The starting design is a nanobody that lies across a helical face of a plasmid stabilization system protein from Asticcacaulis, with its CDR3 reaching a neighbouring strand.

Target sequence: MAEYLFEFTPVARREVIEASRWYASKNPRLGRRFNQQVTDVLADICRSPFRNAEVQSGLRRARLADFPYHLYYRLEDRTLYVAAVLHTRRNPSAWKKRE

Starting binder: QLQLQESGPGLVKPSETLSLTCTVSGGSSSNDNYHNGWIRQPPGKGLEWIGHINRRGSTSYNPSLENRVTISVDTSKNQFSLKLSSVTAADTAVYYCARLILNLETYRLRLYRGQGTLVTVSS

The two are predicted to dock like this:
């Protein structure tokens, strides 16, 4: 049974947690929906590379369906790294310093 | 330890419906977000995503299959299923079920996949 690791970088993890808490402070159901849509996007990303992760690609970007957030990621070997989860108005170049 | 096992007929006649069940066992009870999904690998070809369903029942299907595919969940039996209608020889493949789990405390993802089951579409 194959098992892949998926990691949020420390910065991306803080970004998800902060956004999730902000939405939950408005309505707990919004916080839960935000977390679910993060998972929805990650499931969509896994659809093509279940076995053959693309290597040496630059960052890739996906959008949450109902929230104004982009998820930035890269694939390295058998690990998907979520490098940033940013509001769509934020400057994408900020994620290049997340190593 | 979480395990996924595909079950269903290995032979399906053209124009009929391919039906598979995935049984999930051995996992601990946890407060996780997860998706249940199906992928397939036709002979001599790469993996092809079929679709997935989340805990709320929301589905996402491969656009090339969406008119023929249904994924559903039976939480009382820890099972989820695939139905693919109007099959042809092109639907012959090894079918895998999978579960993607996000841990909400650590934000680690894990992908679990079954061993796969061959389904042949033939008269």
């Amino acid at each position: 049974m194959a098992e892949y690791l998926f990691e949020f970088t420390p910065v991306a993890r803080r970004e998800v947690i902060e956004a999730s808490r902000w939405y939950a402070s408005k309505n707990p159901r919004l916080g839960r929906r935000f977390n679910q849509q993060v998972t929805d996007v990650l499931a969509d990303i896994c659809r093509s590379p279940f076995r053959n992760a693309e290597v040496q690609s630059g960052l890739r970007r996906a959008r949450l369906a109902d929230f104004p957030y982009h998820l930035y990621y890269r694939l390295e070997d058998r690990t998907l790294y979520v490098a940033a989860v940013l509001h769509t108005r934020r400057n994408p170049s900020a994620w290049k310093k997340r190593e | 330890q979480l395990q996924l096992q595909e079950s269903g007929p290995g032979l399906v006649k053209p124009s009929e419906t391919l039906s598979l069940t995935c049984t999930v066992s051995g996992g601990s009870s946890s407060n996780d977000n997860y998706h249940n999904g199906w992928i397939r690998q036709p002979p001599g070809k790469g993996l092809e995503w079929i679709g997935h369903i989340n805990r709320r029942g929301s589905t996402s299907y491969n656009p090339s299959l969406e008119n023929r595919v249904t994924i559903s969940v039976d939480t009382s039996k820890n099972q989820f299923s695939l139905k693919l209608s109007s099959v042809t020889a092109a639907d012959t493949a090894v079918y895998y079920c999978a579960r993607l789990i996000l841990n909400l405390e650590t934000y680690r993802l894990r992908l679990y996949r079954g061993q796969g089951t061959l389904v042949t579409v033939s008269s």

Residues are numbered sequentially along each chain, not by an antibody scheme. The binder's His35 and Asn54 hydrogen-bond to target Asp40, and its His52 to target Asp44. In CDR3, Leu100 and Leu109 cover target Phe6 and Leu42, while Tyr107 rests against target Arg13, Val16 and Ile17. All structures and changes in binding described here come from computation, not experiment.

The first trial, H35N in CDR1, makes predicted binding much stronger. The smaller asparagine gives up the histidine's packing against target Thr39 and Asp40 but keeps the hydrogen bond to Asp40 and the contact with Ala43. It may let its neighbours settle closer: the backbone of binder Tyr34 now bonds to target Gln36, and binder Asn54 presses against Asp40. This design becomes the reference, on which further edits are made and judged.

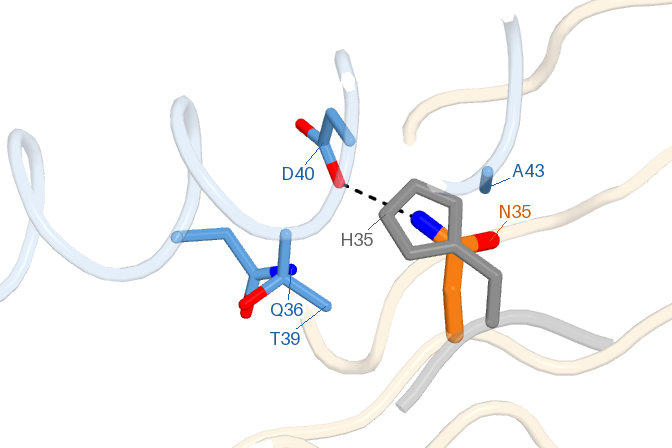
H35N beside target Gln36, Thr39, Asp40 and Ala43, with the old side chain gray, the new one orange and target residues blue. Throughout, dashed lines are the polar contacts of just the one model drawn; the text counts only contacts that most of the models share.

N33I/N35F/L111F is predicted to destabilize the complex greatly and is discarded. The variant has no reliable placement on the target. Phenylalanine at binder position 35 cannot hydrogen-bond to target Asp40 and may crowd the site, but this trial cannot separate the three edits.

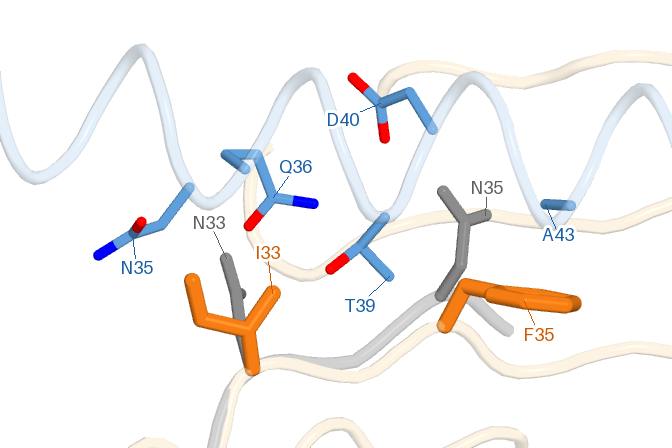
N33I and N35F with target Asn35, Gln36, Thr39, Asp40 and Ala43.

With S58R/R110K/L111P, predicted binding is weaker, and the reference stands. The binder's Arg58 only grazes the target, Lys110 finds no steady partner, and Pro111 meets target Ala2 where leucine met Tyr4. Proline may also strain the end of CDR3, though its own share is unknown.

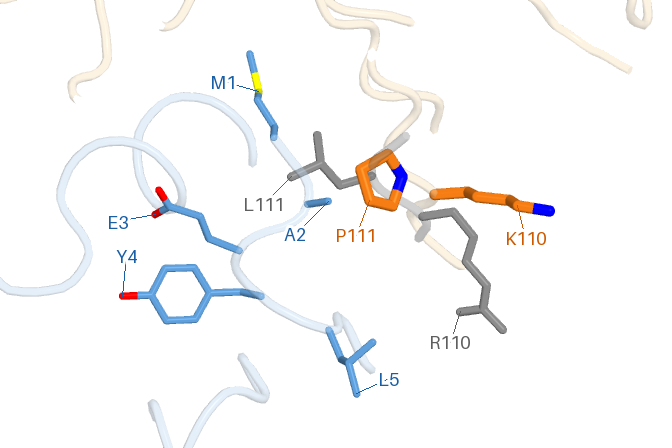
L111P and R110K near target residues Met1 through Leu5.

Y107R weakens predicted binding sharply and is rejected. The reference tyrosine lies against target Phe8, Arg13, Val16 and Ile17 and hydrogen-bonds to target Asn35. With arginine, no dependable binding mode emerges, plausibly because a positive charge is ill suited to a largely nonpolar patch beside Arg13.

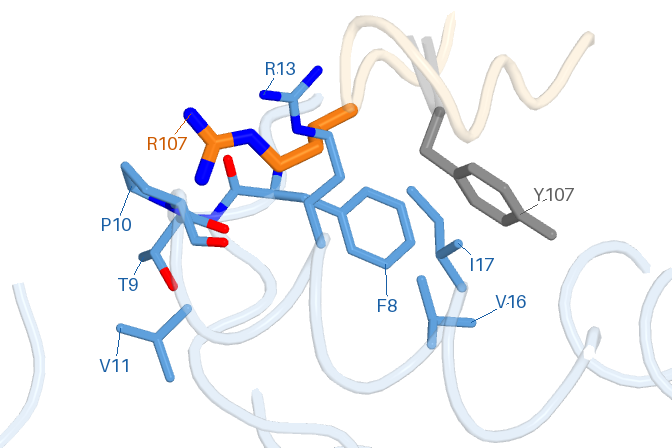
Y107R, laid onto the reference pose, with target residues including Phe8, Arg13, Val16 and Ile17.

Y61I leaves predicted binding about the same and is not kept. Either side chain merely brushes target Arg47, which suggests a peripheral position.

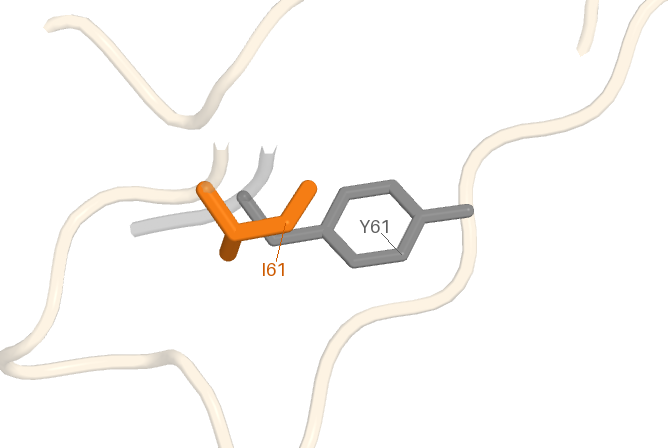
Y61I, with no target residue close enough to be drawn.

L111F has no appreciable effect on predicted stability, so leucine stays. Contact shifts from target Tyr4 to Glu3, and binder Tyr107 gains a hydrogen bond to target Ser20, apparently without net benefit.

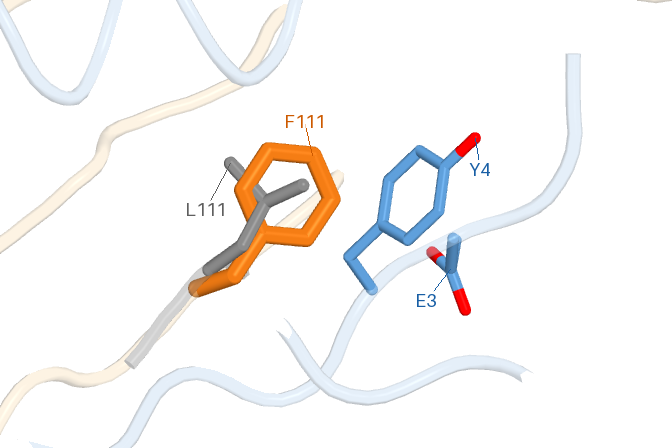
L111F with target Glu3 and Tyr4.

After R110Y, predicted binding is essentially unchanged, and the reference remains. The arginine only skims target Leu5 and the tyrosine makes no lasting contact, so little seems to be at stake here.

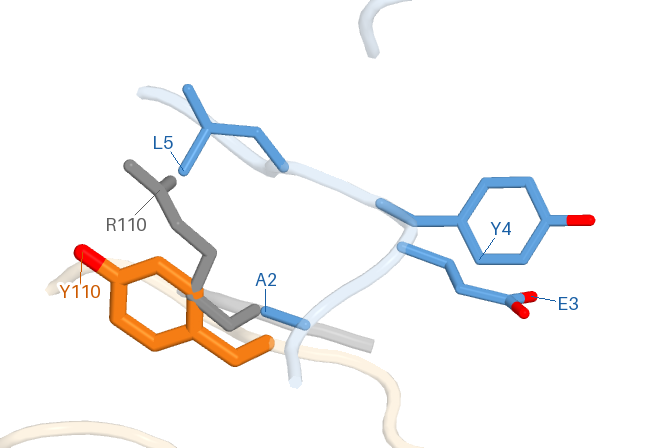
R110Y near target Ala2, Glu3, Tyr4 and Leu5.

L102F, in CDR3, is predicted to destabilize the complex and is dropped. Leucine sits loosely among target Phe8, Asn35, Val38 and Thr39, whereas phenylalanine presses on Phe8 and Thr39. The larger ring may displace the rest of the loop, since binder Tyr107 loses Phe8 and binder Arg108 approaches the like charge of target Arg13.

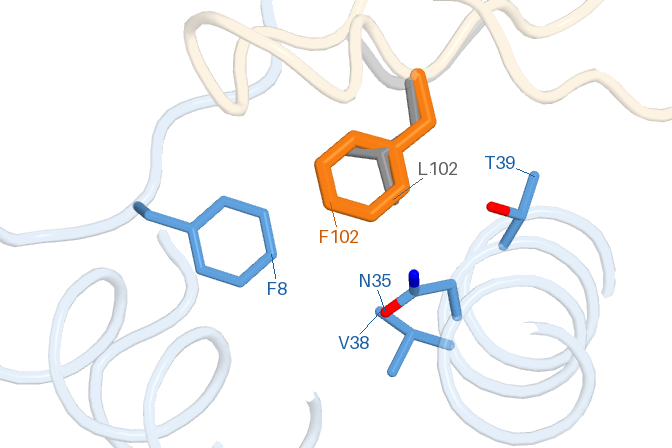
L102F with target Phe8, Asn35, Val38 and Thr39.

Predicted binding is far weaker for N54W/S60Y/L109I, which is set aside. In the reference, binder Asn54 and Ser60 hydrogen-bond to target Asp40 and Asp44 respectively, and binder Leu109 covers target Phe6 and Leu42. The variant cannot be placed with confidence. Bulky rings at two small polar sites are a plausible cause, but the altered branching at 109 could also contribute.

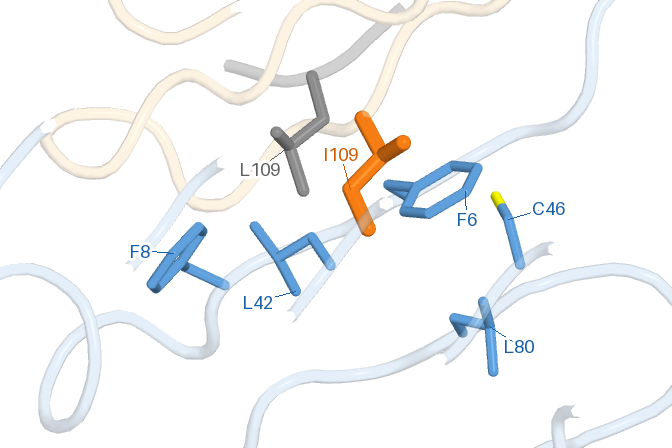
L109I, laid onto the reference pose, with target Phe6, Phe8, Leu42, Cys46 and Leu80.

N33I alone is predicted to stabilize the complex and gives the new reference. The asparagine's hydrogen bonds to target Gln36 and the backbone of target Asn35 give way to isoleucine packing across those residues and Thr39. Binder Leu100, Leu102 and Tyr107 also gain contacts on that helix. Burying nonpolar surface probably outweighs bonds for which water competes. The earlier loss with N33I/N35F/L111F now points toward N35F, since neither companion edit is harmful alone.

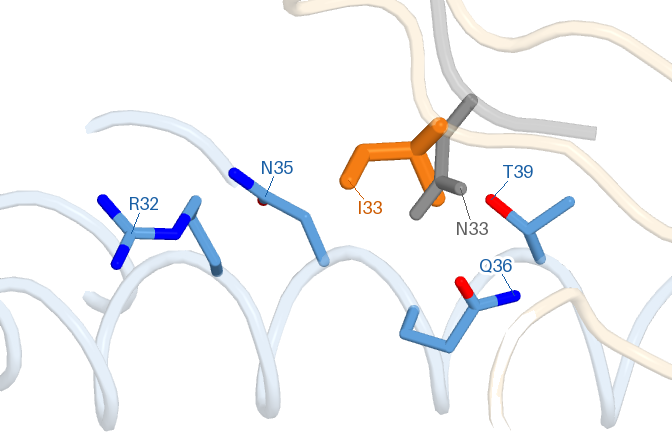
N33I with target Arg32, Asn35, Gln36 and Thr39.

N36S/R55Q/L111Y makes predicted binding stronger, and all three edits enter the reference. Binder Tyr111 lies against target Glu3 and Phe6, where leucine had only a glancing contact with Glu3. Binder Gln55 remains marginal but removes a positive charge near target Arg32, and binder position 36 has no steady contact before or after. Elsewhere, binder Leu102 gains target Phe8, while binder His52 and Ser60 lose their hydrogen bonds to target Asp44. The tyrosine is a tempting explanation, but no edit is isolated.

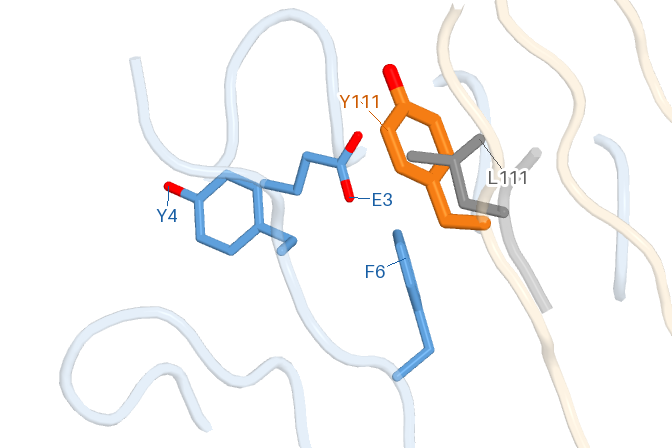
L111Y with target Glu3, Tyr4 and Phe6.

T106N is predicted neither to stabilize nor to destabilize the complex and is not adopted. Both small polar side chains sit at the fringe of target Arg13, and the other contacts hold.

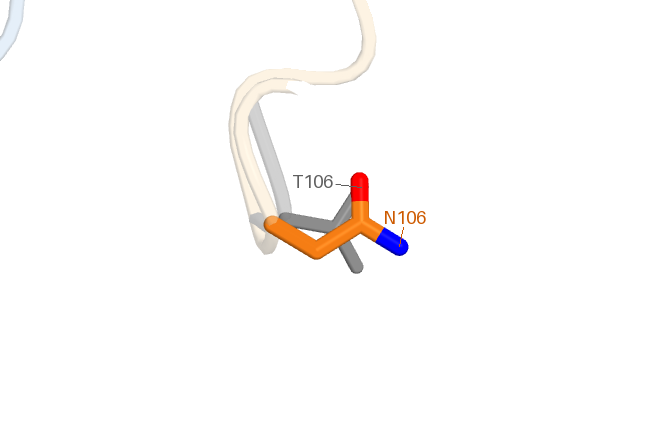
T106N, with no target residue near enough to be shown.

R56N makes little difference to predicted binding, so arginine stays. The edit removes a like-charge approach to target Arg33 but also the packing against it, leaving a faint contact with target Gln36. The two effects may cancel.

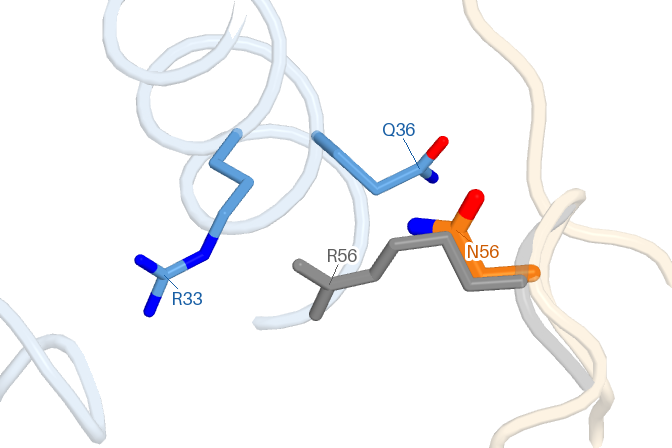
R56N with target Arg33 and Gln36.

With L102I, predicted binding is much weaker, and leucine is retained. Isoleucine leaves target Phe8 for Val38 and Thr39, and binder Ile33 loses its packing on target Gln36. Branching next to the backbone may fit poorly here, although the contacts do not fully explain so large a loss.

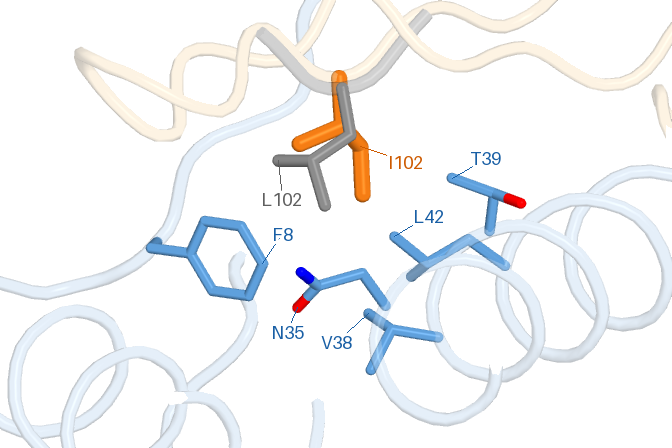
L102I with target Phe8, Asn35, Val38, Thr39 and Leu42.

Y107F is predicted to destabilize the complex severely and is not carried forward. The ring still covers target Arg13, Val16 and Ile17, and the residue even adds a backbone hydrogen bond to Arg13. It loses, however, the hydroxyl and its bond to target Asn35, which suggests that this polar link is an important anchor for CDR3.

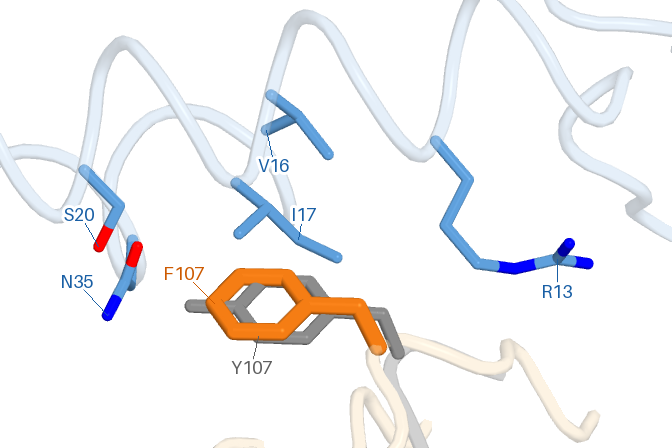
Y107F with target Arg13, Val16, Ile17, Ser20 and Asn35.

D32N leaves predicted binding much as it was, and the reference holds. The aspartate scarcely reaches target Arg32 and the asparagine has no steady contact, so the charge appears to contribute little.

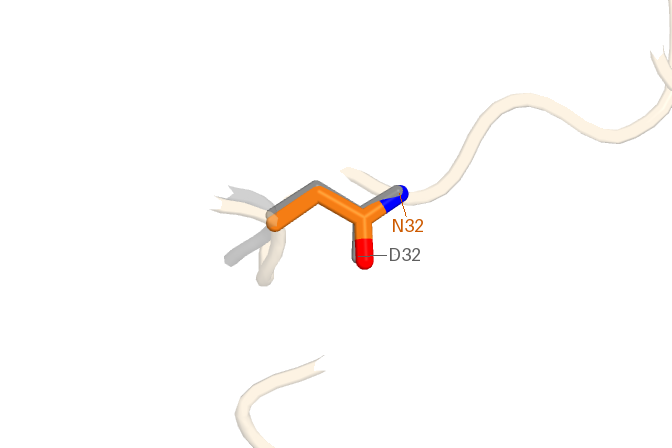
D32N, with no target residue within drawing range.

The best design overall carries N33I/H35N/N36S/R55Q/L111Y. Its predicted binding is much stronger than that of the starting design, and its interface is modelled with confidence.

Final binder: QLQLQESGPGLVKPSETLSLTCTVSGGSSSNDIYNSGWIRQPPGKGLEWIGHINQRGSTSYNPSLENRVTISVDTSKNQFSLKLSSVTAADTAVYYCARLILNLETYRLRYYRGQGTLVTVSS

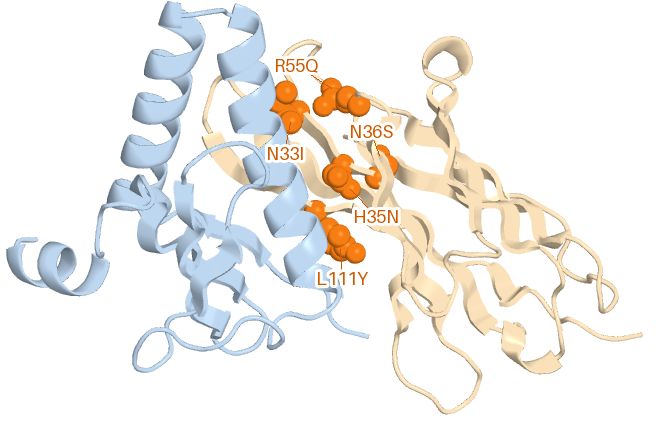
The whole final complex, with the target pale blue, the binder pale orange and side chains that differ from the start as orange spheres.

Against this target, the predictions favor compact polar side chains facing target Asp40, supplied by binder Asn35 and Asn54, and a nonpolar Ile33 along the same helix. In CDR3, leucines at 100, 102 and 109 cover the patch formed by target Phe6, Phe8 and Leu42. Shape matters at 102, where leucine is preferred to both phenylalanine and isoleucine. Binder position 107 calls for tyrosine, which offers a ring to target Val16 and Ile17 and a hydroxyl to target Asn35. Tyr111 extends the interface to target Glu3 and Phe6, though its support comes only from a combined trial.

The predictions argue against placing a positive charge or removing the hydroxyl at 107 and, less certainly, against bulky aromatics opposite target Asp40 and Asp44. The single edits tried at binder positions 32, 56, 61, 106 and 110 leave predicted binding about the same.